The target is an AlpA family transcriptional regulator from Alphaproteobacteria.

Target sequence: MATNIPLEHRLISKPQLMELLSWSESSIDRRLREDLDFPRPVRLGPHTVRWRLADVLDFIDSLPLAEEEWR

Starting nanobody, numbered sequentially rather than by an antibody scheme: QVQLVESGGGLVQPGGSLRLSCAASGFTFSNHIMTWVRQAPGKGPEWIAVIIRNGATLRTDSTKGRFTISRDNAKNTLYLQMTSLKPEDTALYYCAKYNRYSSPLDDGYRGPGTQVTVSS

In silico complex, binder last:
Amino acid sequence: MATNIPLEHRLISKPQLMELLSWSESSIDRRLREDLDFPRPVRLGPHTVRWRLADVLDFIDSLPLAEEEWR
Amino acid sequence: QVQLVESGGGLVQPGGSLRLSCAASGFTFSNHIMTWVRQAPGKGPEWIAVIIRNGATLRTDSTKGRFTISRDNAKNTLYLQMTSLKPEDTALYYCAKYNRYSSPLDDGYRGPGTQVTVSS
Repeated sequence: MATNIPLEHRLISKPQLMELLSWSESSIDRRLREDLDFPRPVRLGPHTVRWRLADVLDFIDSLPLAEEEWR
Repeated sequence: QVQLVESGGGLVQPGGSLRLSCAASGFTFSNHIMTWVRQAPGKGPEWIAVIIRNGATLRTDSTKGRFTISRDNAKNTLYLQMTSLKPEDTALYYCAKYNRYSSPLDDGYRGPGTQVTVSS
């Protein structure tokens, strides 16, 4: 039977993404529209999109720390 | 260098509970994404859970909510609380620091592991 998918290939749903980021659905949808660096979802079917967990973790890891200022 | 040491494994009967611990040193623990990964004999590695810097977590569906990852940044310690253990949970459990360019099982990013054996 199917084995566990490695972390770098694991796909997550939008609700799981919302949980990891502590963001609303509207915040995610806005980032998808407005930020080319936000992870792009993969399409599994006509009504089903998912994110690669590794892409999401890389995005989280790239966010500036609180003490950094935008210039 | 990253140093991680797991503990808390052992032999337990089905339905039992264990709490695994992982002591971290050699890096700023609180700034990093941490994971638990397990590997049963003859099987590929299986990630269990991930916890990010702000404490949010994601768990694999295969454990059906029986395992909870947590961290204590003041003690540089990662935990895995396991409940309702089943024979299929028998494996070597690794604590790992997430790294975007390497497998969590690469020696530089994981501990030696702690054995969990579930048998009646």

All structures and binding effects here come from computed models of the complex, not from measurements.

## Mutant 1: positions 35 and 98

In terms of predicted binding, changing threonine 35 to isoleucine and tyrosine 98 to phenylalanine leaves the binder on par with the starting design, which remains the template for further substitutions. In CDR3, Phe98 lacks the hydroxyl to hydrogen-bond with target Asp58, but packs more widely, while Ile35 only grazes target Leu7. Extra packing may offset the lost bond.

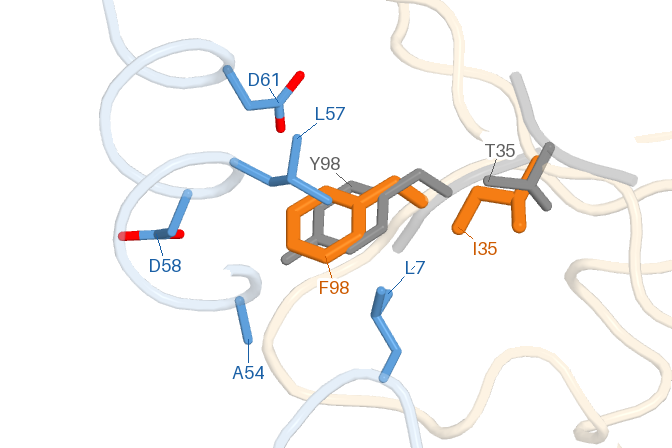
Threonine 35 to isoleucine and tyrosine 98 to phenylalanine (old side chains gray, new orange), with target Leu7, Leu57 and Asp58 in blue. These views use one predicted model apiece and draw its polar contacts as dashes; the text follows the consensus of the predictions, so the two can differ.

## Mutant 2: position 58

For leucine 58 to glutamine, the computed call on binding is neutral. This CDR2 site still packs against target Gln16, Leu20 and Leu53, and adds a hydrogen bond to Gln16. That bond may only repay the cost of taking an amide out of water. The template is unchanged.

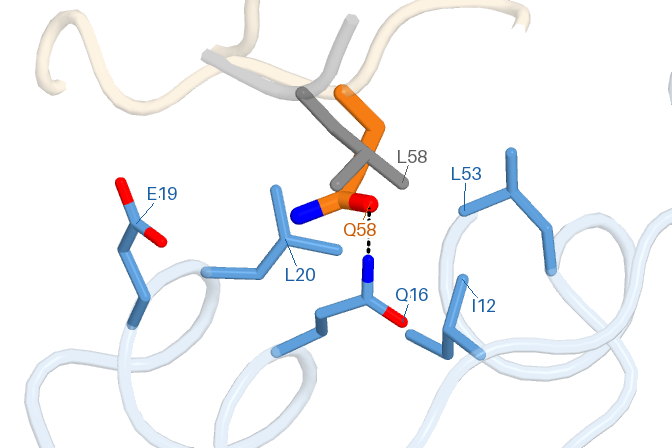
Leucine 58 to glutamine, with target Gln16, Leu20 and Leu53.

## Mutant 3: position 52

Changing isoleucine 52 to glutamate is predicted to lower binding. Ile52 in CDR2 rests on target Leu20 and Ile60, a nonpolar surface that presumably suits a carboxylate poorly. The mutant cannot be placed reliably, so its contacts are unknown.

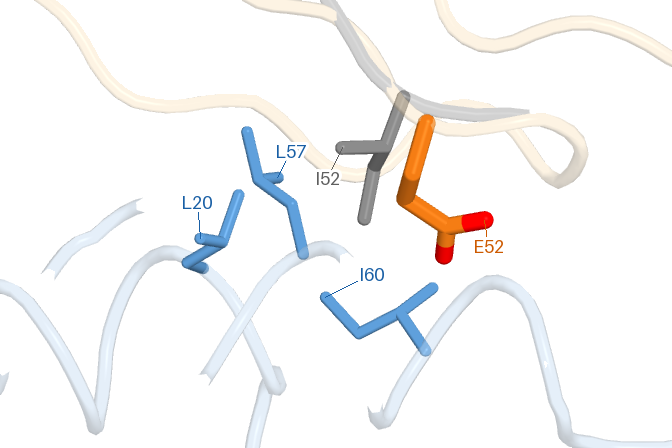
Isoleucine 52 to glutamate, with target Leu20, Leu57 and Ile60.

## Mutant 4: positions 52 and 53

The mutant combining isoleucine 52 to valine with arginine 53 to methionine is expected to bind far more strongly, and becomes the template. Val52 keeps target Leu20 but gives up Ile60. Arg53 hydrogen-bonds to the backbone of target Ile60 and touches Leu65, whereas Met53 packs against Ile60.

The binder also shifts: its Trp47 trades target Leu53 for Glu8, its Ala56 reaches target Glu19, and its Arg100 loses a salt bridge to target Asp58. A smaller residue beside a flexible nonpolar one may seat CDR2 better, though neither substitution can be credited alone.

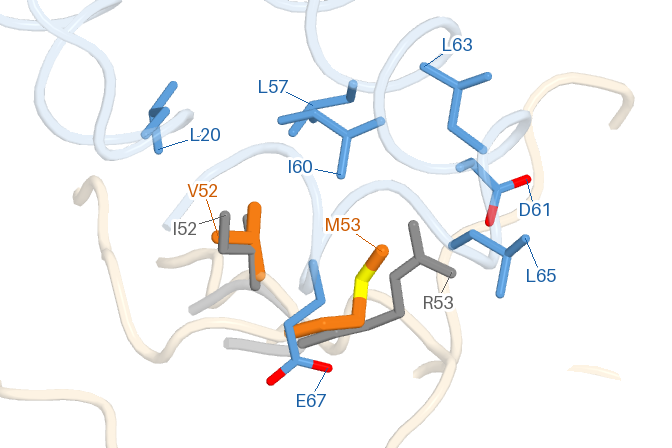
Isoleucine 52 to valine and arginine 53 to methionine, with target Leu20, Ile60 and Leu65.

## Mutant 5: position 53

With methionine 53 to isoleucine, the modelled interaction is weakened. Met53 lies against target Ile60, but Ile53 finds no lasting partner. Both are hydrophobic, so the likely difference is shape: isoleucine is shorter and branches close to the backbone.

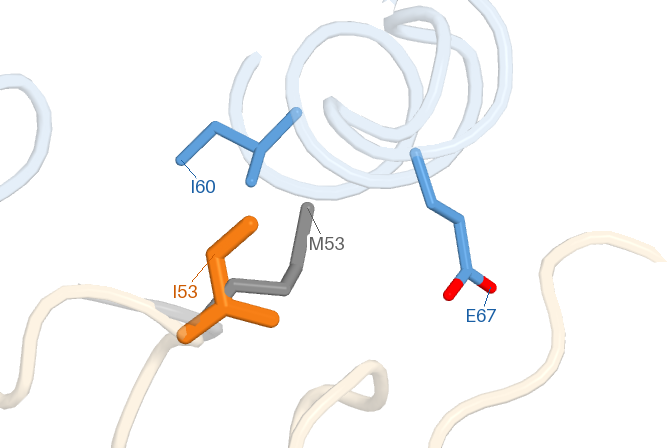
Methionine 53 to isoleucine, with target Ile60 and Glu67.

## Mutant 6: positions 50 and 98

In predicted binding, valine 50 to isoleucine plus tyrosine 98 to histidine makes the binder inferior to the template. Ile50 adds target Leu7 and Leu53 to the existing Leu57 contact. His98 keeps target Leu57 but loses Asp61 and the hydrogen bond to Asp58. The salt bridge from the binder's own Asp61 to target Arg10 also goes, and these losses may outweigh the added packing.

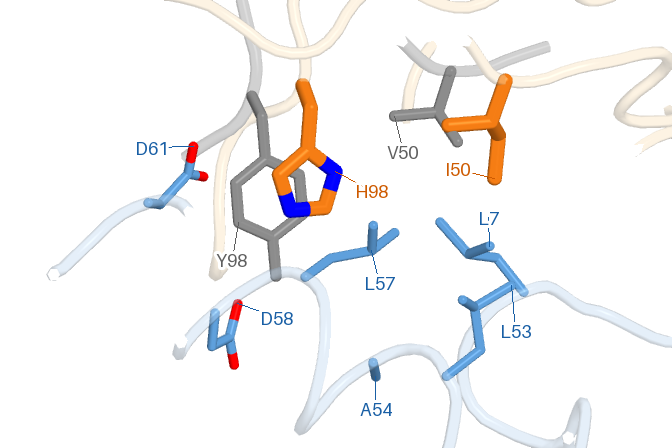
Valine 50 to isoleucine and tyrosine 98 to histidine, with target Leu7, Leu57 and Asp58.

## Mutant 7: positions 56 and 58

For alanine 56 to valine with leucine 58 to asparagine, the predicted effect on binding is unfavorable. Val56 touches target Glu19 and Leu20, just as alanine does. Asn58 gains a hydrogen bond to target Arg10 but leaves Leu20, and binder Asn54 loses its bond to that leucine's backbone. A looser hold around target Leu20 is a plausible cause.

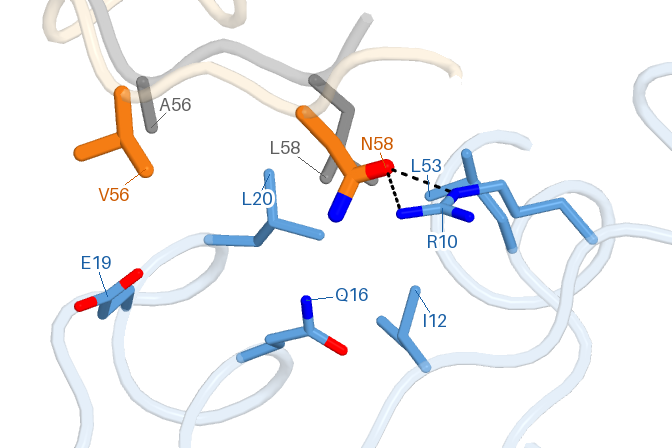
Alanine 56 to valine and leucine 58 to asparagine, with target Arg10, Glu19 and Leu20.

## Mutant 8: positions 53 and 100

The mutant carrying methionine 53 to phenylalanine and arginine 100 to serine is expected to bind less strongly. Phe53 still meets target Ile60 and Ser100 still meets target Asp58, so the local contacts explain little. Farther away, the binder's framework loses its contact with target Glu8 and its salt bridge to Arg10.

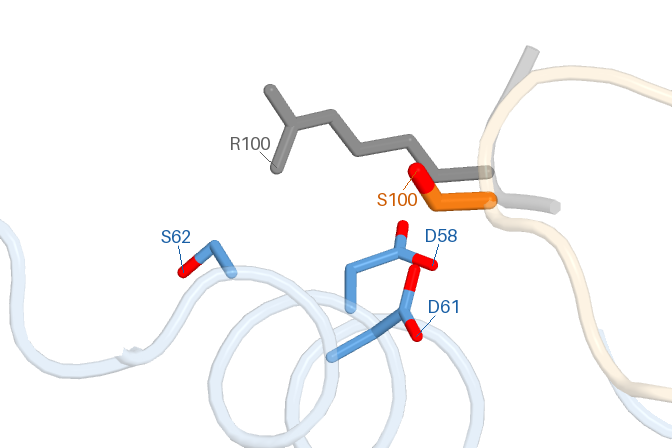
Arginine 100 to serine, with target Asp58, Asp61 and Ser62.

## Mutant 9: positions 56 and 57

With alanine 56 to valine and threonine 57 to lysine, the computed interaction is greatly weakened. Val56 keeps alanine's partners, and Lys57 only brushes target Glu19 and Leu20, where threonine has no stable contact. The binder moves, and its Asn54 loses hydrogen bonds to target Leu20 and Ser22, which may explain the drop. Both Val56 mutants lose the Leu20 bond, but neither isolates valine's role.

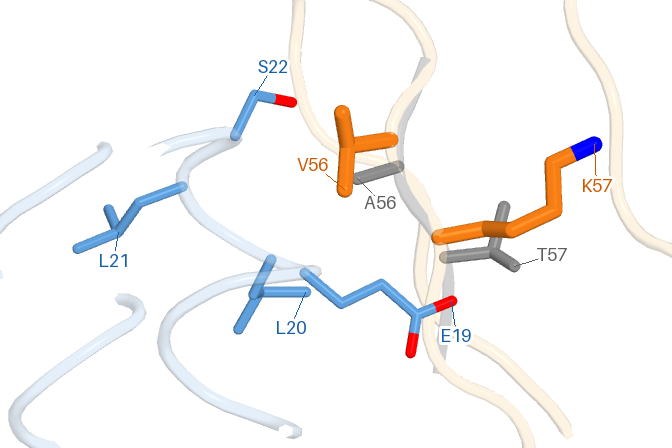
Alanine 56 to valine and threonine 57 to lysine, with target Glu19, Leu20 and Ser22.

## Mutant 10: positions 52 and 58

Valine 52 to aspartate together with leucine 58 to isoleucine leaves the binder far inferior to the template in predicted binding. Both original residues touch target Leu20, and the mutant has no dependable binding geometry. The result echoes glutamate at 52, suggesting that this patch disfavors acids, although Ile58 may contribute.

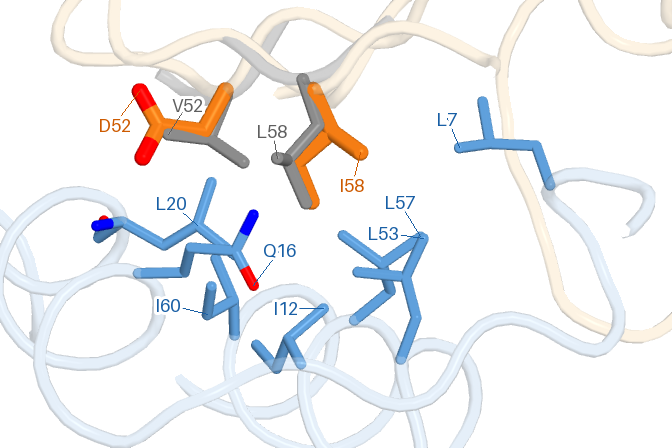
Valine 52 to aspartate and leucine 58 to isoleucine, overlaid on the template's pose, with target Leu20, Leu53 and Ile60.

## Mutant 11: positions 33 and 98

For isoleucine 33 to asparagine plus tyrosine 98 to leucine, the computed call is strongly unfavorable. Ile33 in CDR1 covers target Leu57, Ile60 and Asp61, and binder Tyr98 lies on the same helix, bonding to target Asp58. The mutant's placement is uncertain, but losing a hydrophobe and an aromatic hydrogen-bond donor together probably undermines that fit.

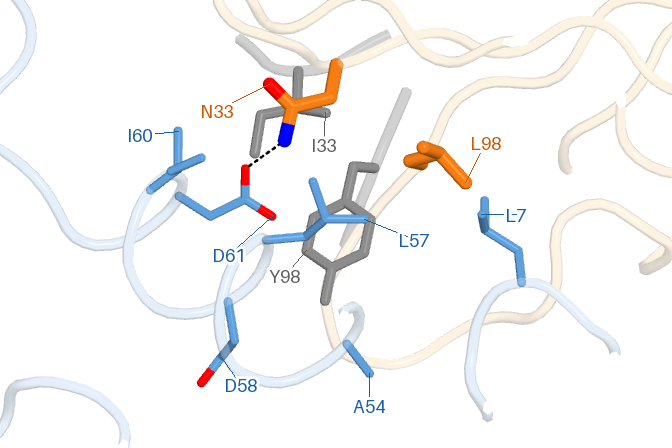
Isoleucine 33 to asparagine and tyrosine 98 to leucine, with target Leu57, Asp58, Ile60 and Asp61.

## Mutant 12: position 54

Changing asparagine 54 to valine is predicted to reduce binding. Asn54 in CDR2 hydrogen-bonds to target Ser22 and the backbone of Leu20. Valine merely skims those residues, and the binder shifts. Its side chain cannot form hydrogen bonds, which this site appears to need.

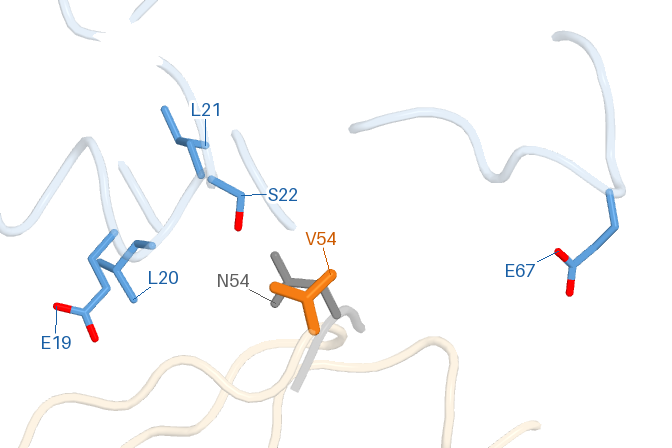
Asparagine 54 to valine, with target Glu19, Leu20 and Ser22.

## Mutant 13: positions 33 and 58

The mutant with isoleucine 33 to tryptophan and leucine 58 to tyrosine is expected to bind far less strongly. In the template, Ile33 fits against the target helix around Ile60, and Leu58 against target Leu20 and Leu53. Large rings may crowd these sites, but there is no trustworthy model of this complex to confirm it.

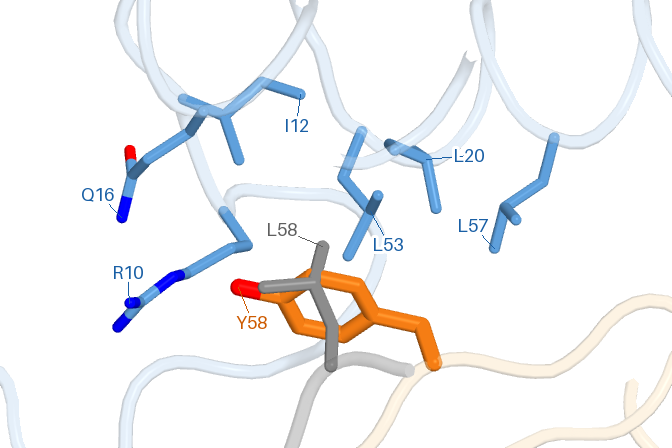
Leucine 58 to tyrosine, with target Arg10, Leu20 and Leu53.

## Mutant 14: positions 53 and 54

With methionine 53 to leucine and asparagine 54 to leucine, the modelled interaction is much weaker. The binder shifts, its Leu53 hardly reaches target Ile60, and its Leu54 offers nothing in place of the hydrogen bonds to target Leu20 and Ser22. This seems to combine the problems seen separately with Ile53 and Val54.

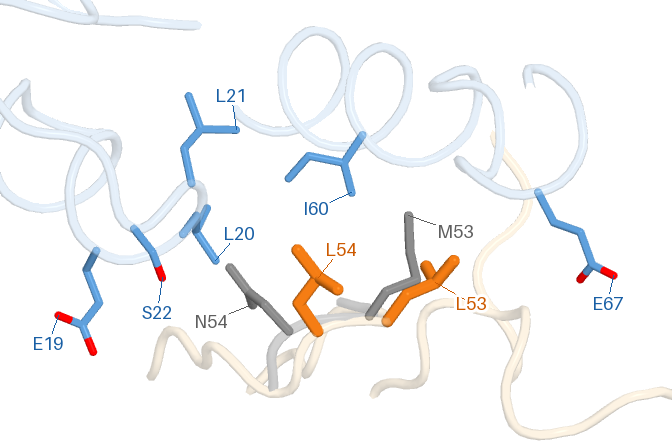
Methionine 53 to leucine and asparagine 54 to leucine, with target Leu20, Ser22 and Ile60.

## Mutant 15: position 58

In terms of predicted binding, leucine 58 to glutamine makes the binder superior to the template, and it is carried forward alongside Val52 and Met53. Gln58 preserves the packing against target Leu20 and Leu53 and adds a hydrogen bond to Arg10. The shorter Asn58 in mutant 7 makes that bond but loses target Leu20.

In mutant 2 this same substitution is neutral and bonds to target Gln16 instead. The shift in mutant 4 may have brought a more useful partner within reach, so a neutral substitution can be worth revisiting once the pose changes.

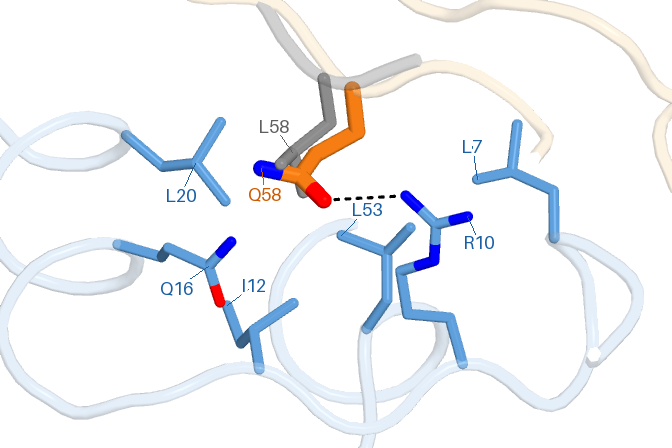
Leucine 58 to glutamine, with target Arg10, Leu20 and Leu53.

## Mutant 16: position 50

For valine 50 to methionine, the predicted effect on binding is strongly unfavorable. Either side chain touches target Leu57, but with methionine the binder's Trp47 loses its own contact with that leucine. The longer chain may crowd its neighbor, though the contacts hardly explain so large a drop.

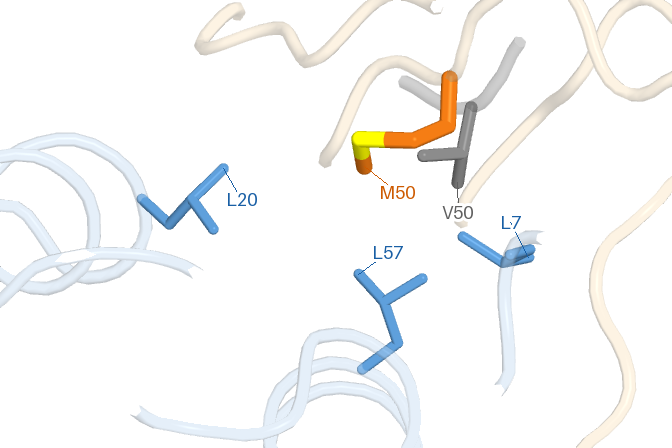
Valine 50 to methionine, with target Leu7, Leu20 and Leu57.

## Mutant 17: position 31

Changing asparagine 31 to leucine is expected to lower binding. Asn31 in CDR1 rests against target Leu65, whereas leucine only grazes Leu65 and Glu67. Binder Trp47 also trades target Leu57 for Arg10 and Leu53. Perhaps a polar residue better suits this loop, with its nearby acid.

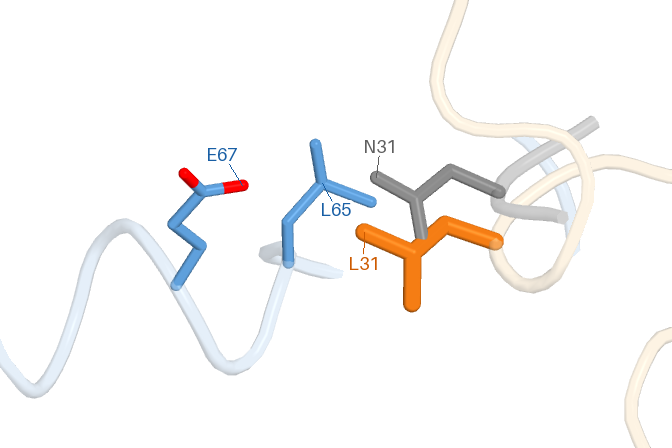
Asparagine 31 to leucine, with target Leu65 and Glu67.

## Mutant 18: positions 99 and 100

The mutant with asparagine 99 to arginine and arginine 100 to histidine is predicted to bind less strongly. In the current template, Arg100 in CDR3 lies across target Asp58, Asp61 and Ser62, holding Asp61 through a salt bridge and hydrogen bonds involving both backbones. His100 touches and bonds to target Asp58 only. Arg99 loses asparagine's faint contact with target Asp61, so moving the charge next door apparently does not compensate.

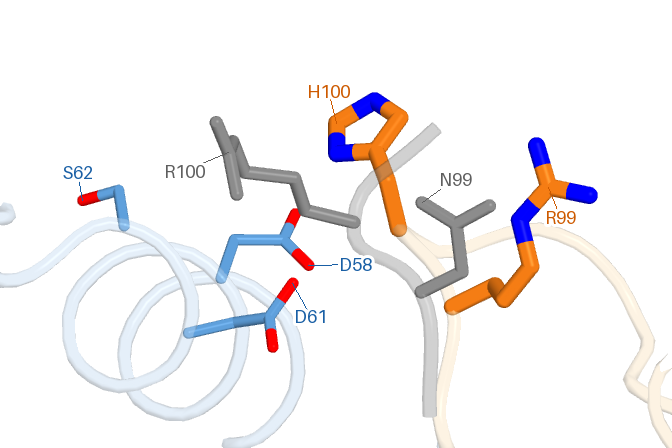
Asparagine 99 to arginine and arginine 100 to histidine, with target Asp58, Asp61 and Ser62.

## Mutant 19: position 100

With arginine 100 to leucine, the computed interaction is greatly weakened. Leu100 still touches target Asp58 and bonds through its backbone to target Asp61, but the salt bridge and the Ser62 contact disappear. Binder Trp47 and Asn54 lose contacts too. This single substitution suggests that the acidic patch favors a long, positive side chain.

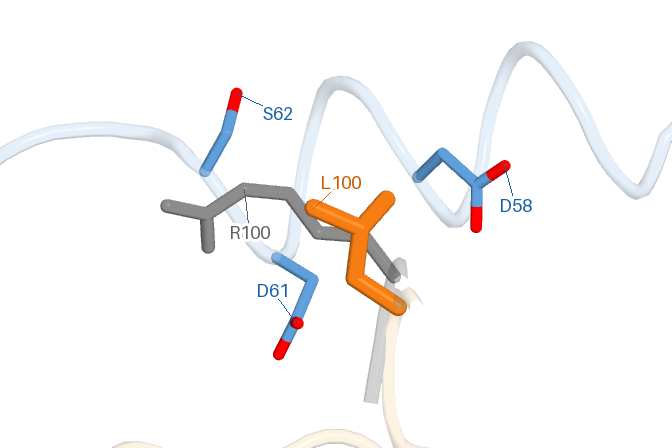
Arginine 100 to leucine, with target Asp58, Asp61 and Ser62.

## What this target wants

The best design overall is mutant 15, which carries isoleucine 52 to valine, arginine 53 to methionine and leucine 58 to glutamine. It is predicted to bind far better than the start, with moderate confidence in the modelled interface.

Final sequence: QVQLVESGGGLVQPGGSLRLSCAASGFTFSNHIMTWVRQAPGKGPEWIAVIVMNGATQRTDSTKGRFTISRDNAKNTLYLQMTSLKPEDTALYYCAKYNRYSSPLDDGYRGPGTQVTVSS

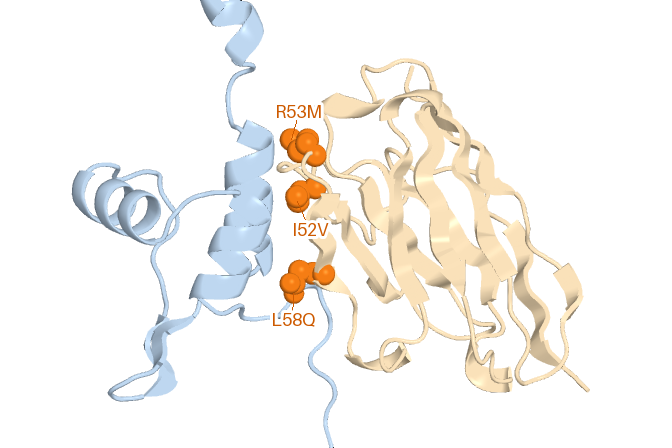
The final complex, with the target pale blue, the binder pale orange and the side chains that differ from the start as orange spheres.

The predictions favor modestly sized nonpolar side chains over the target's Leu20, Leu57 and Ile60: binder Ile33, Val50, Val52 and Ala56, with flexible Met53 supplying reach. Framework Trp47 and CDR3 Tyr98 add aromatic packing on target Leu57, and binder Asn31 rests on target Leu65.

Around that core, they favor polar residues matched to specific partners. Binder Asn54 bonds to target Ser22 and the Glu19 and Leu20 backbone, while binder Gln58, Asp61 and the Arg59 backbone converge on target Arg10. In CDR3, Tyr98 bonds to target Asp58 and Arg100 pairs with target Asp61.

On the binder, they disfavor an acid at 52, methionine at 50, isoleucine at 53, and aliphatic replacements at 31, 54 or 100. Large aromatics at 33 and 58, valine at 56, and histidine or leucine at 98 also look risky, though that evidence comes only from paired substitutions.